The target is a Basidiomycota vacuolar protein sorting-associated protein 28, or possibly one domain of it: MDHPAALHRIQVGVPATVEHSSEAGPETAKWVAETTQWFITFADALKLGMRAKDQLHPHLQELVTSYARFKGSKDWEGRSKMVGWLITLNGMKASEQLTEEQVRQLSFDIEHAYGEFLRSLSSKEDHS

The starting binder is a nanobody of 112 residues: EVQLVESGGGLVQAGGSLRLSCVASGITDDLDLAAWYRQPPGNERDWVATILGDKTYYADSVKGRFTVSRDNAKNTLYLQMNSLEPEDTATYYCWDYRRRIWGQGTLVTVSS

Predicted structure:
């Protein structure tokens, strides 16, 4: 969000604290909330017993699409692992189900990617 | 408005080669995570290849014959298709994960 010209005088009162918080615009906040929602939605789908390609692929595609918008995510391990799971699902038939071992690994990879996502947001917002 | 435009399709003999292009316009950054899909006549859209940064991934049916690549200076995704088979006949689409958009497709017909 651009700072209106009048606001730069007001922000000078607490410049360092306000500046590193205020550089996250409303679009960034929505983006973070949506990506978090997709992470939670996908993890919940796995907990509720969704195992088939046609049940999981659309949710994972939305998660990957949302996650990929995040600045700085390009070469992070979590993104590569989520794309790897999309590739695995792509090779399956629509009603084919992941094995229990695959579900366990997918759940672990999603939790790991979520952690990387959150750490990236803290680093970006705290020091900019 | 962001748009993807595929080109390079056409009629080619089995065993031949073709290079498809997908030009992204209206983007402010690169095509870091993007894919090629294809839709054979009367069938569902099937995944072909994905590029993620410097990493590439391929469907088993095209592995070793197709190569996906990207030119970030031109915001263009490429699909080099070698040793084409009649089963490769399809409309080929590019997909941008980040913007959730498809191109309009380019038809490839492989004759025996």
């Amino acid at each position: 969000m651009d700072h209106p010209a009048a606001l730069h005088r007001i922000q000078v009162g607490v410049p360092a604290t306000v500046e590193h918080s205020s550089e996250a615009g409303p679009e960034t906040a929505k983006w973070v909330a949506e990506t978090t929602q997709w992470f939670i939605t996908f993890a919940d789908a796995l907990k509720l017993g969704m195992r088939a390609k046609d049940q999981l692929h659309p949710h994972l595609q939305e998660l990957v699409t949302s996650y990929a918008r995040f600045k700085g995510s390009k070469d992070w391990e979590g993104r590569s692992k989520m794309v790897g799971w999309l590739i695995t699902l792509n090779g399956m038939k629509a009603s084919e189900q992941l094995t229990e071992e695959q579900v366990r690994q997918l759940s672990f990879d999603i939790e790991h990617a979520y952690g990387e996502f959150l750490r990236s947001l803290s680093s970006k917002e705290d020091h900019s | 408005e962001v748009q993807l435009v595929e080109s390079g399709g056409g009629l080619v003999q089995a065993g031949g080669s073709l290079r498809l292009s997908c030009v992204a316009s209206g983007i402010t950054d690169d095509l870091d995570l993007a894919a090629w899909y294809r839709q054979p006549p009367g069938n569902e859209r099937d995944w072909v290849a994905t590029i993620l940064g410097d990493k590439t991934y391929y469907a088993d049916s095209v592995k070793g014959r197709f190569t996906v690549s990207r030119d970030n200076a031109k915001n263009t995704l490429y699909l080099q298709m070698n040793s084409l088979e009649p089963e490769d006949t399809a409309t080929y689409y590019c997909w941008d994960y980040r913007r959730r958009i498809w191109g309009q497709g380019t038809l490839v017909t492989v004759s025996s």

The site is almost entirely helical. One stretch of the target offers Gln61, Val64, Thr65 and Ala68. Then comes a positively charged region, with Arg69, Lys71, Lys74 and Arg79, followed by a largely hydrophobic helix face bearing Val83, Leu86 and Ile87. The nanobody, numbered sequentially along its chain, meets this surface with all three CDR loops and with framework Trp47.

Every structure and outcome here is computed, and none rests on a binding measurement. Each round alters the best design so far, the incumbent, and is judged against it.

We begin with Lys55→His in the binder's CDR2 and Tyr97→Val in its CDR3, and the variant ranks far worse. Lys55 only grazes the target's Ser80, while Tyr97 rests against Leu86. Valine may be too short to replace that ring, but the variant has no reliable pose, and the two changes cannot be separated.

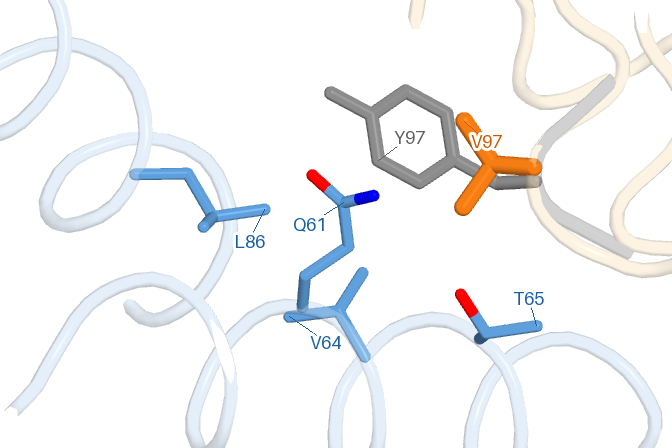
Tyr97→Val, overlaid on the earlier pose near target Gln61, Val64, Thr65 and Leu86, with the old side chain gray, the new one orange and target residues blue. Only one of the repeated predictions is pictured each time, with dashes for its possible hydrogen bonds; the discussion ignores those that don't recur across predictions.

Round two pairs Asp32→Trp in CDR1 with Leu52→Tyr in CDR2 and comes out behind in the prediction. Asp32 forms a salt bridge with the target's Arg79 and touches Lys74, while Leu52 lies against Arg79, Ser80 and Val83. Two bulky rings might crowd this spot, and a negative charge is lost, though the model cannot place the variant well enough to tell.

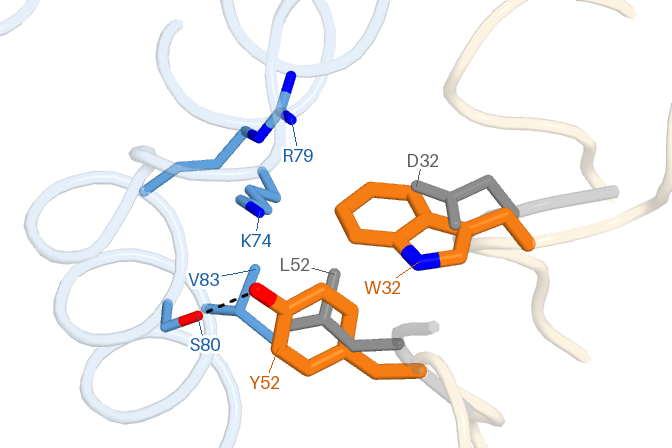
Leu52→Tyr and Asp32→Trp beside target Lys74, Arg79, Ser80 and Val83.

Next come Tyr57→Glu in CDR2 and Arg98→Ala in CDR3, which together rank worse. In the incumbent, Tyr57 covers the target's Ile87, and Arg98 leans on Ala68 while hydrogen bonding to the backbone of Arg69. Glutamate puts a charge by a hydrophobic residue, and alanine has little reach. Either could matter, and no trustworthy pose emerges.

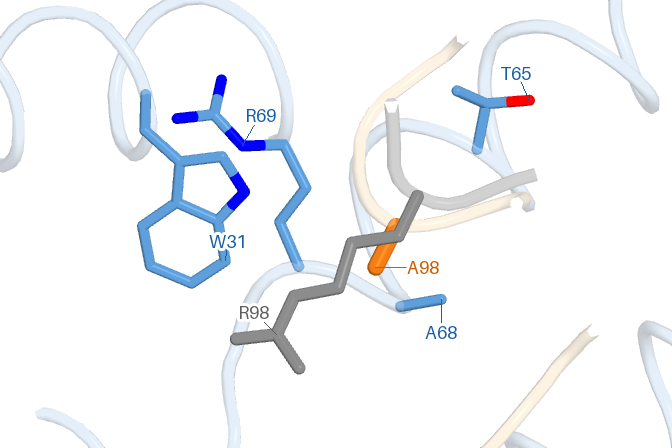
Arg98→Ala with target Trp31, Thr65, Ala68 and Arg69.

With Leu33→Phe in CDR1 and Tyr97→Asn, the design is expected to be a much weaker binder. Both original side chains meet the target's hydrophobic face, Leu33 at Val83 and Tyr97 at Leu86. One grows and the other becomes small and polar, so either could spoil the fit. Where this variant sits is uncertain.

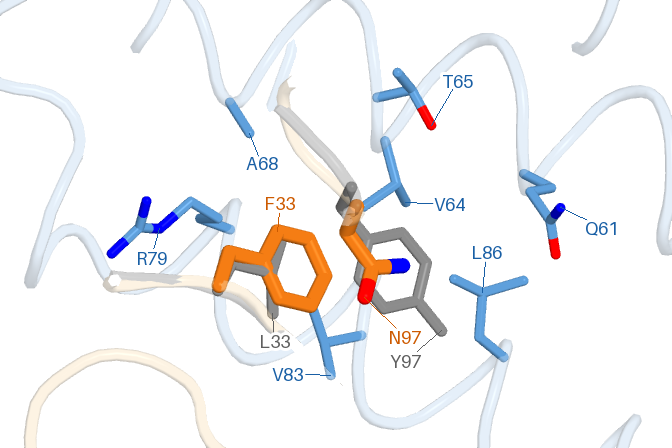
Leu33→Phe and Tyr97→Asn overlaid on the earlier pose, near target residues including Thr65, Arg79, Val83 and Leu86.

Round five tries Tyr57→His with Arg98→Ile and falls far behind in the prediction. Histidine offers a smaller, more polar ring to the target's Ile87, and isoleucine's side chain cannot donate a hydrogen bond to the Arg69 backbone. Without a dependable pose, these remain possible explanations only.

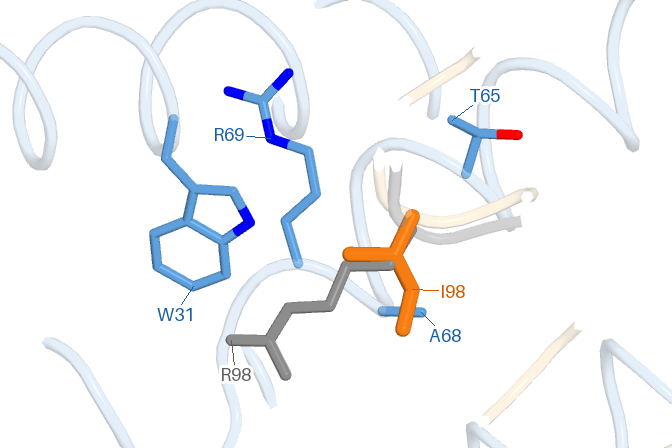
Arg98→Ile near target Trp31, Thr65, Ala68 and Arg69.

Now take Tyr57→Ser by itself. It ranks far worse, and the model no longer settles on a convincing complex. Since this is a single change, we can infer that the starting design depends on that tyrosine, perhaps for its coverage of the target's Ile87.

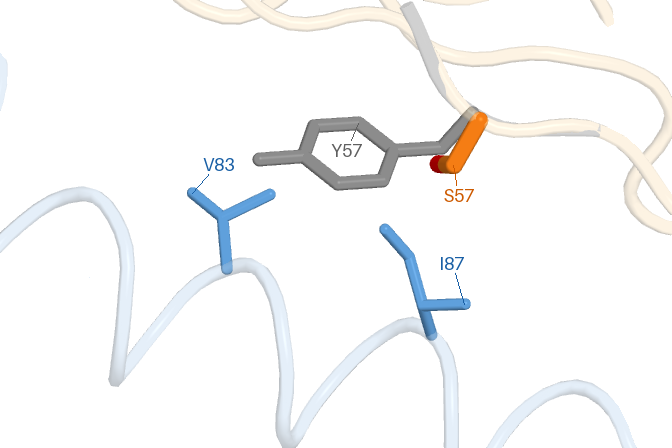
Tyr57→Ser overlaid on the earlier pose, by target Val83 and Ile87.

Leu52→Thr comes out roughly level in the prediction. Leucine's packing against the target's Arg79, Ser80 and Val83 gives way to a hydrogen bond with Arg79, and the binder's Leu33 now touches that arginine too. The trade seems even, which suggests that position 52 need not be hydrophobic. The starting design remains the incumbent.

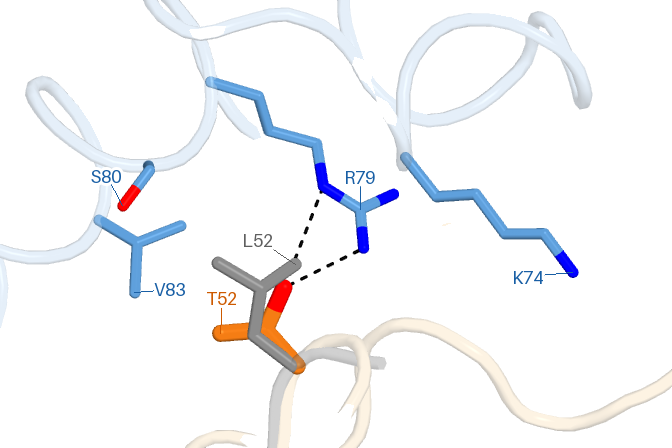
Leu52→Thr among target Lys74, Arg79, Ser80 and Val83.

In round eight, Tyr97→Trp gives a design predicted to bind much more weakly. Tryptophan is aromatic and could in principle cover the target's Leu86, yet no credible pose results. Aromatic character alone is evidently insufficient, and tyrosine's particular shape or its hydroxyl may be what suits this position.

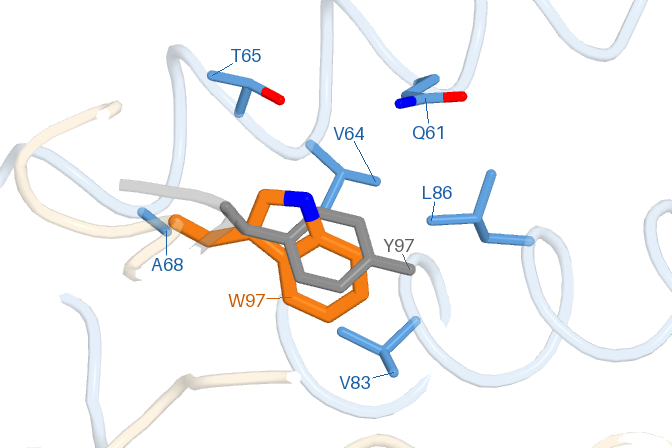
Tyr97→Trp with target Gln61, Val64, Thr65, Ala68, Val83 and Leu86.

Further along CDR3, Arg100→Tyr ranks worse. The arginine has mixed surroundings: it forms a salt bridge with the target's Glu62 and rests on Thr65, but also sits near the like charge of Arg69. Tyrosine removes both attraction and repulsion and adds a rigid ring. The variant's placement is too uncertain to show the cause.

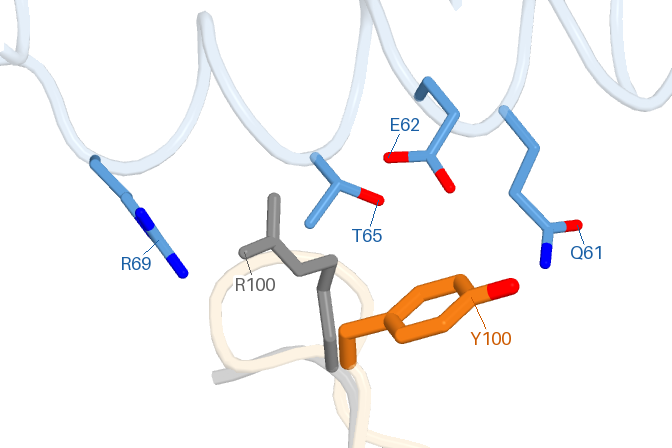
Arg100→Tyr overlaid on the earlier pose, near target Gln61, Glu62, Thr65 and Arg69.

Round ten makes the change Leu52→Asp, and this comes out ahead in the prediction. Where leucine simply lay against the target's Arg79, aspartate forms a salt bridge with it and still touches Val83. Arg79 now has acidic partners from both CDR1 and CDR2. Since neutral threonine only broke even, the negative charge is the likely advantage. This design becomes the incumbent, and Asp52 is carried forward.

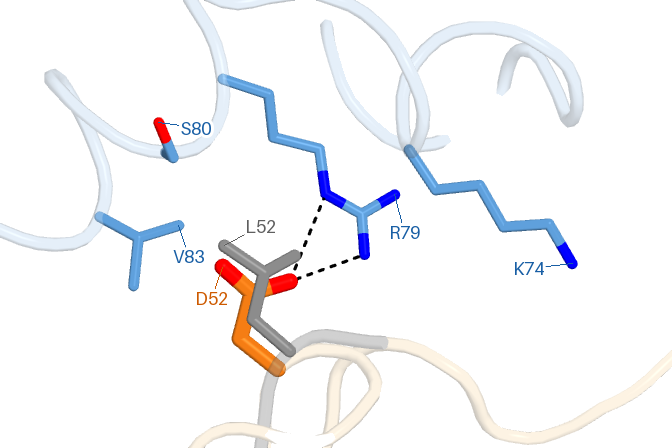
Leu52→Asp among target Lys74, Arg79, Ser80 and Val83.

On that background, Tyr97→Thr with Arg98→Gln ranks worse. Threonine gives up the target's Leu86 and only brushes Thr65. In this incumbent, Arg98 hydrogen bonds to the backbones of Ala68 and Arg69 and lies along both residues and Lys71, whereas glutamine keeps only the Ala68 interactions. The binder's Asp29 gains a salt bridge to Lys71, apparently too little to offset the reduced CDR3 contact.

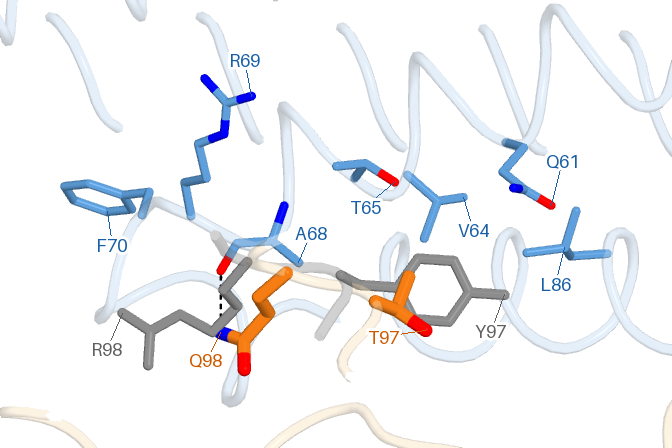
Arg98→Gln and Tyr97→Thr near target residues including Thr65, Ala68, Arg69 and Leu86.

Round twelve returns to Tyr57→Ser, which now ranks about the same as the incumbent and is not kept. Serine still touches the target's Ile87. The same change was very costly before Asp52 arrived, so the added salt bridge may make the pose less dependent on this ring. A substitution's effect can depend on the rest of the binder.

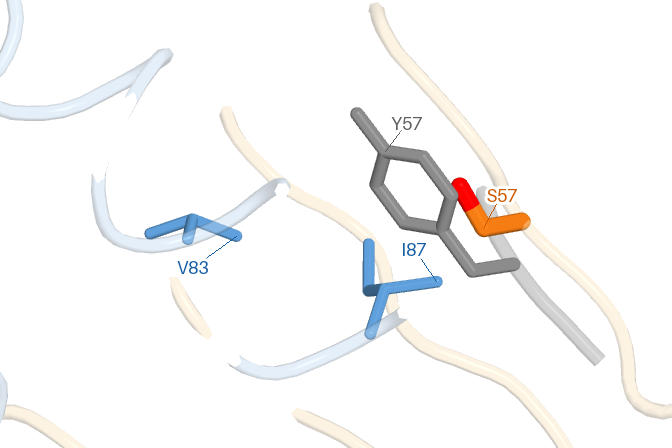
Tyr57→Ser by target Val83 and Ile87.

Arg100→Ala leaves the expected binding essentially unchanged. The salt bridge to the target's Glu62 disappears, alanine scarcely reaches Thr65, and the binder's Arg98 stops packing against Arg69. In exchange, the binder's Trp95 settles onto Thr65 and Tyr97 hydrogen bonds to Gln61. The Glu62 bridge therefore looks dispensable here, but the incumbent stays.

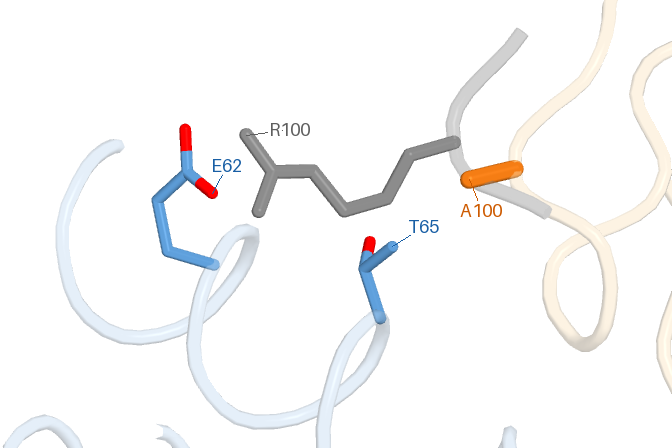
Arg100→Ala near target Glu62 and Thr65.

Two neighbors in CDR1 change next, Asp32→Gln and Leu33→Met, and the result ranks far worse. Glutamine loses the salt bridge to the target's Arg79 and merely skims Lys74. Methionine contacts Val64 in place of leucine's partners, Arg79 and Val83. The binder's Lys55 gains a hydrogen bond to Ser80, while Arg98 loses its bond to the Arg69 backbone. Both changes weaken contact with Arg79, so either may contribute.

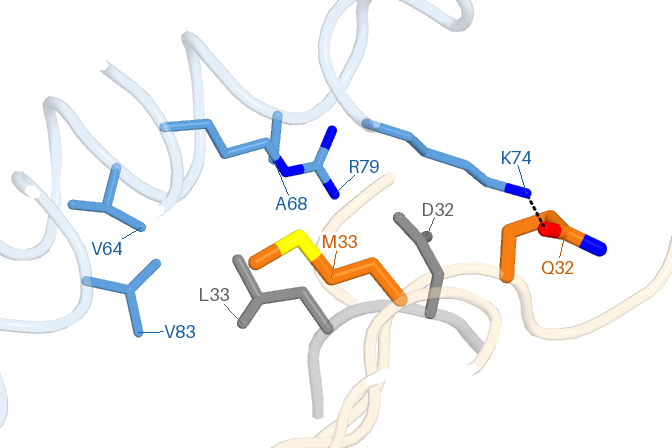
Leu33→Met and Asp32→Gln with target Val64, Ala68, Lys74, Arg79 and Val83.

Round fifteen combines Asp32→Gln with Thr50→Asp in CDR2 and lands far behind in the prediction. Glutamine makes only glancing contact with the target's Lys74 and Arg79. Asp50 touches Ile87 as threonine did, placing a charge against a hydrocarbon side chain, and the binder's Arg98 ends up near the like charge of Lys71. The binder's net charge is preserved, which suggests that the position of an acid matters.

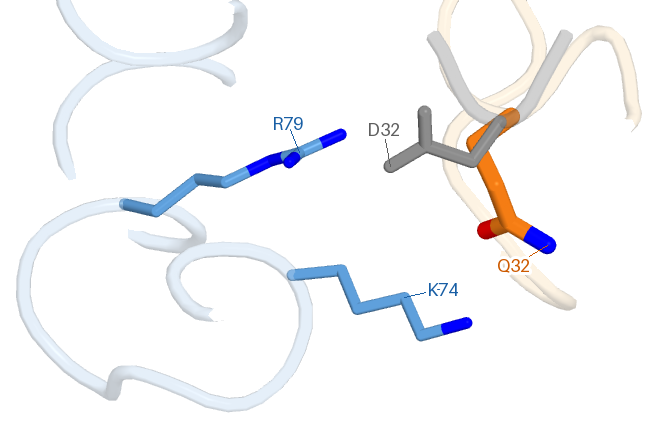
Asp32→Gln near target Lys74 and Arg79.

Tyr97→His together with Arg98→Lys is expected to be a weaker binder. Histidine hydrogen bonds to the target's Thr65 but leaves Leu86. Lysine still lies against Ala68 and Arg69, without arginine's backbone hydrogen bonds or its contact with Lys71. The binder's Arg100 also comes close to the positive Arg69. Keeping a ring and a positive charge does not reproduce the original pair's interactions.

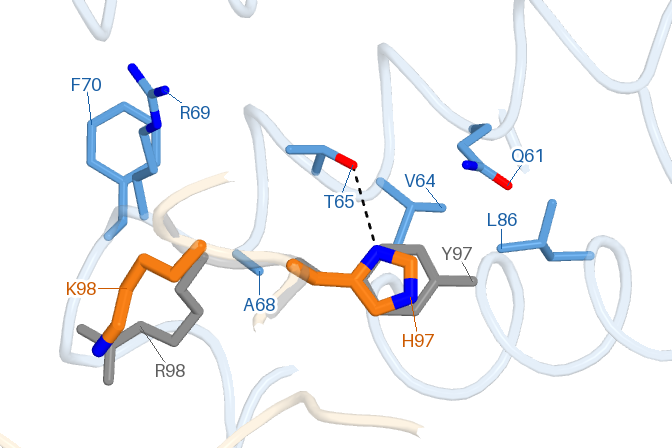
Arg98→Lys and Tyr97→His near target residues including Thr65, Ala68, Arg69 and Leu86.

Then comes Asp32→Ser alone, which ranks far worse. The salt bridge to the target's Arg79 is reduced to a faint touch. New hydrogen bonds, from the binder's Lys55 to Ser80 and a backbone one between Tyr97 and Thr65, do not compensate. This isolates position 32 and suggests that its charge is important even with Asp52 present, consistent with the glutamine and tryptophan variants.

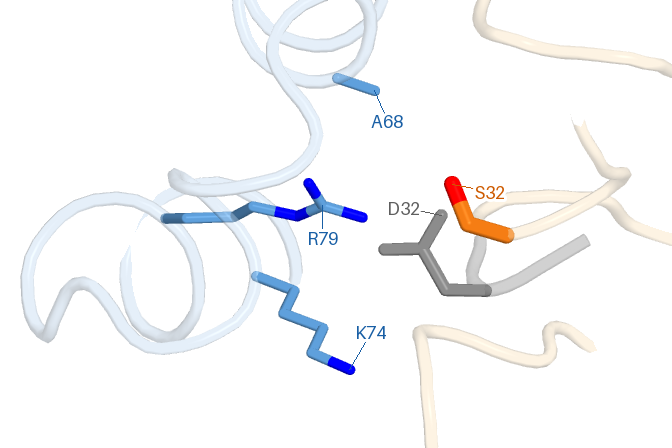
Asp32→Ser with target Ala68, Lys74 and Arg79.

In round eighteen, Asp30→Met in CDR1 and Tyr97→Leu come out behind in the prediction. Asp30, which bridged to the target's Lys74 in the starting design, hardly reaches it in the incumbent, and methionine finds no lasting partner. Leu97 meets Val64 and makes a backbone hydrogen bond with Thr65, but lets go of Leu86. The binder's Arg98 loses its packing on Arg69 and approaches the positive Arg79. The contacts point toward CDR3, though neither change is tested alone.

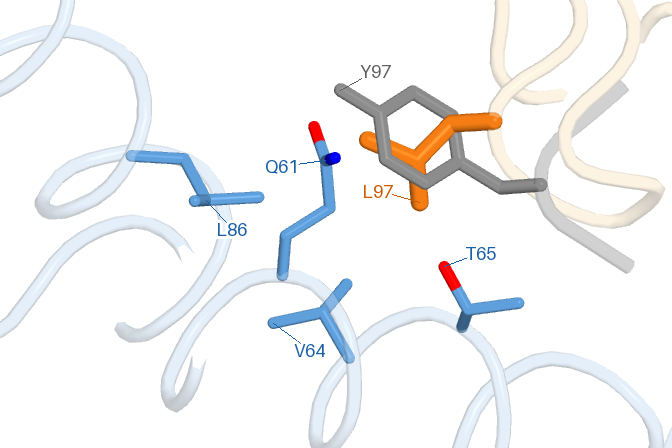
Tyr97→Leu with target Gln61, Val64, Thr65 and Leu86.

Thr56→Val in CDR2, combined with Arg100→Ala, ranks better and becomes the incumbent. The alanine brings the same rearrangement as before: the bridge to the target's Glu62 and the packing of Arg98 on Arg69 go, while Trp95 meets Thr65 and Tyr97 bonds to Gln61. Since Arg100→Ala alone was neutral, Val56 seems to help, at least in this combination. Neither threonine nor valine at 56 holds a steady contact with the target, so the contacts do not explain the gain.

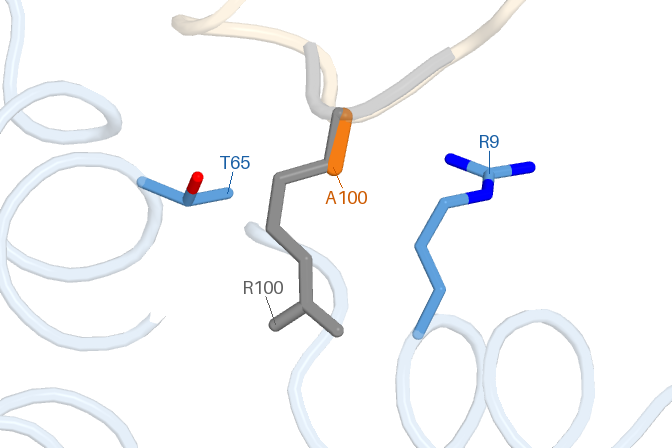
Arg100→Ala near target Arg9 and Thr65, with the old binder overlaid on the new pose.

The best design overall carries Leu52→Asp, Thr56→Val and Arg100→Ala. It ranks far better than the starting nanobody, with moderate confidence in its predicted interface.

Its sequence is: EVQLVESGGGLVQAGGSLRLSCVASGITDDLDLAAWYRQPPGNERDWVATIDGDKVYYADSVKGRFTVSRDNAKNTLYLQMNSLEPEDTATYYCWDYRRAIWGQGTLVTVSS

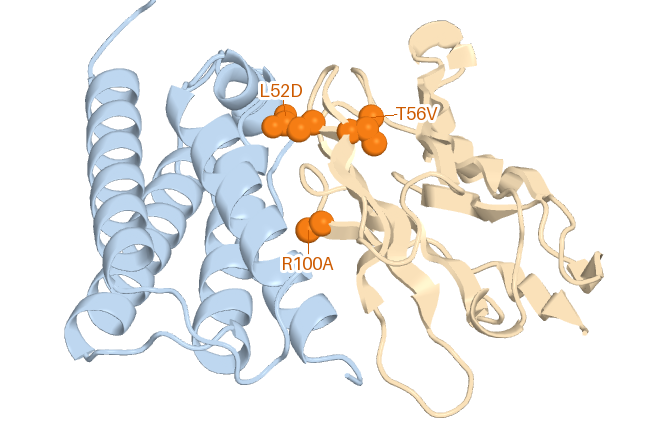
The whole final complex, with the target pale blue, the binder pale orange and the side chains that differ from the start as orange spheres.

So what does this target want? The predictions favor acidic side chains at binder positions 32 and 52, both paired with the target's Arg79, with Leu33 alongside covering Arg79 and Val83. In CDR3 they favor Tyr97, which spans the target's Gln61, Val64, Thr65 and Leu86, and Arg98, which bonds to the Ala68 backbone and lies against Lys71. Every variant that replaces either one ranks worse, although only Tyr97→Trp tests such a change alone.

The binder's Trp47, Thr50 and Tyr57 cover the target's Ile87, and uncharged side chains look the safer choice there. Trp47 is never varied, and position 57 tolerates serine once Asp52 is present. At position 100, the predictions favor alanine paired with Val56, with Trp95 taking over the contact with the target's Thr65.

They argue against removing the charge at 32, against tryptophan at 97 and, on the starting background, against tyrosine at 100. Less firmly, they discourage placing an acid against Ile87. Added hydrogen bonds elsewhere are not predicted to make up for a lost salt bridge to Arg79.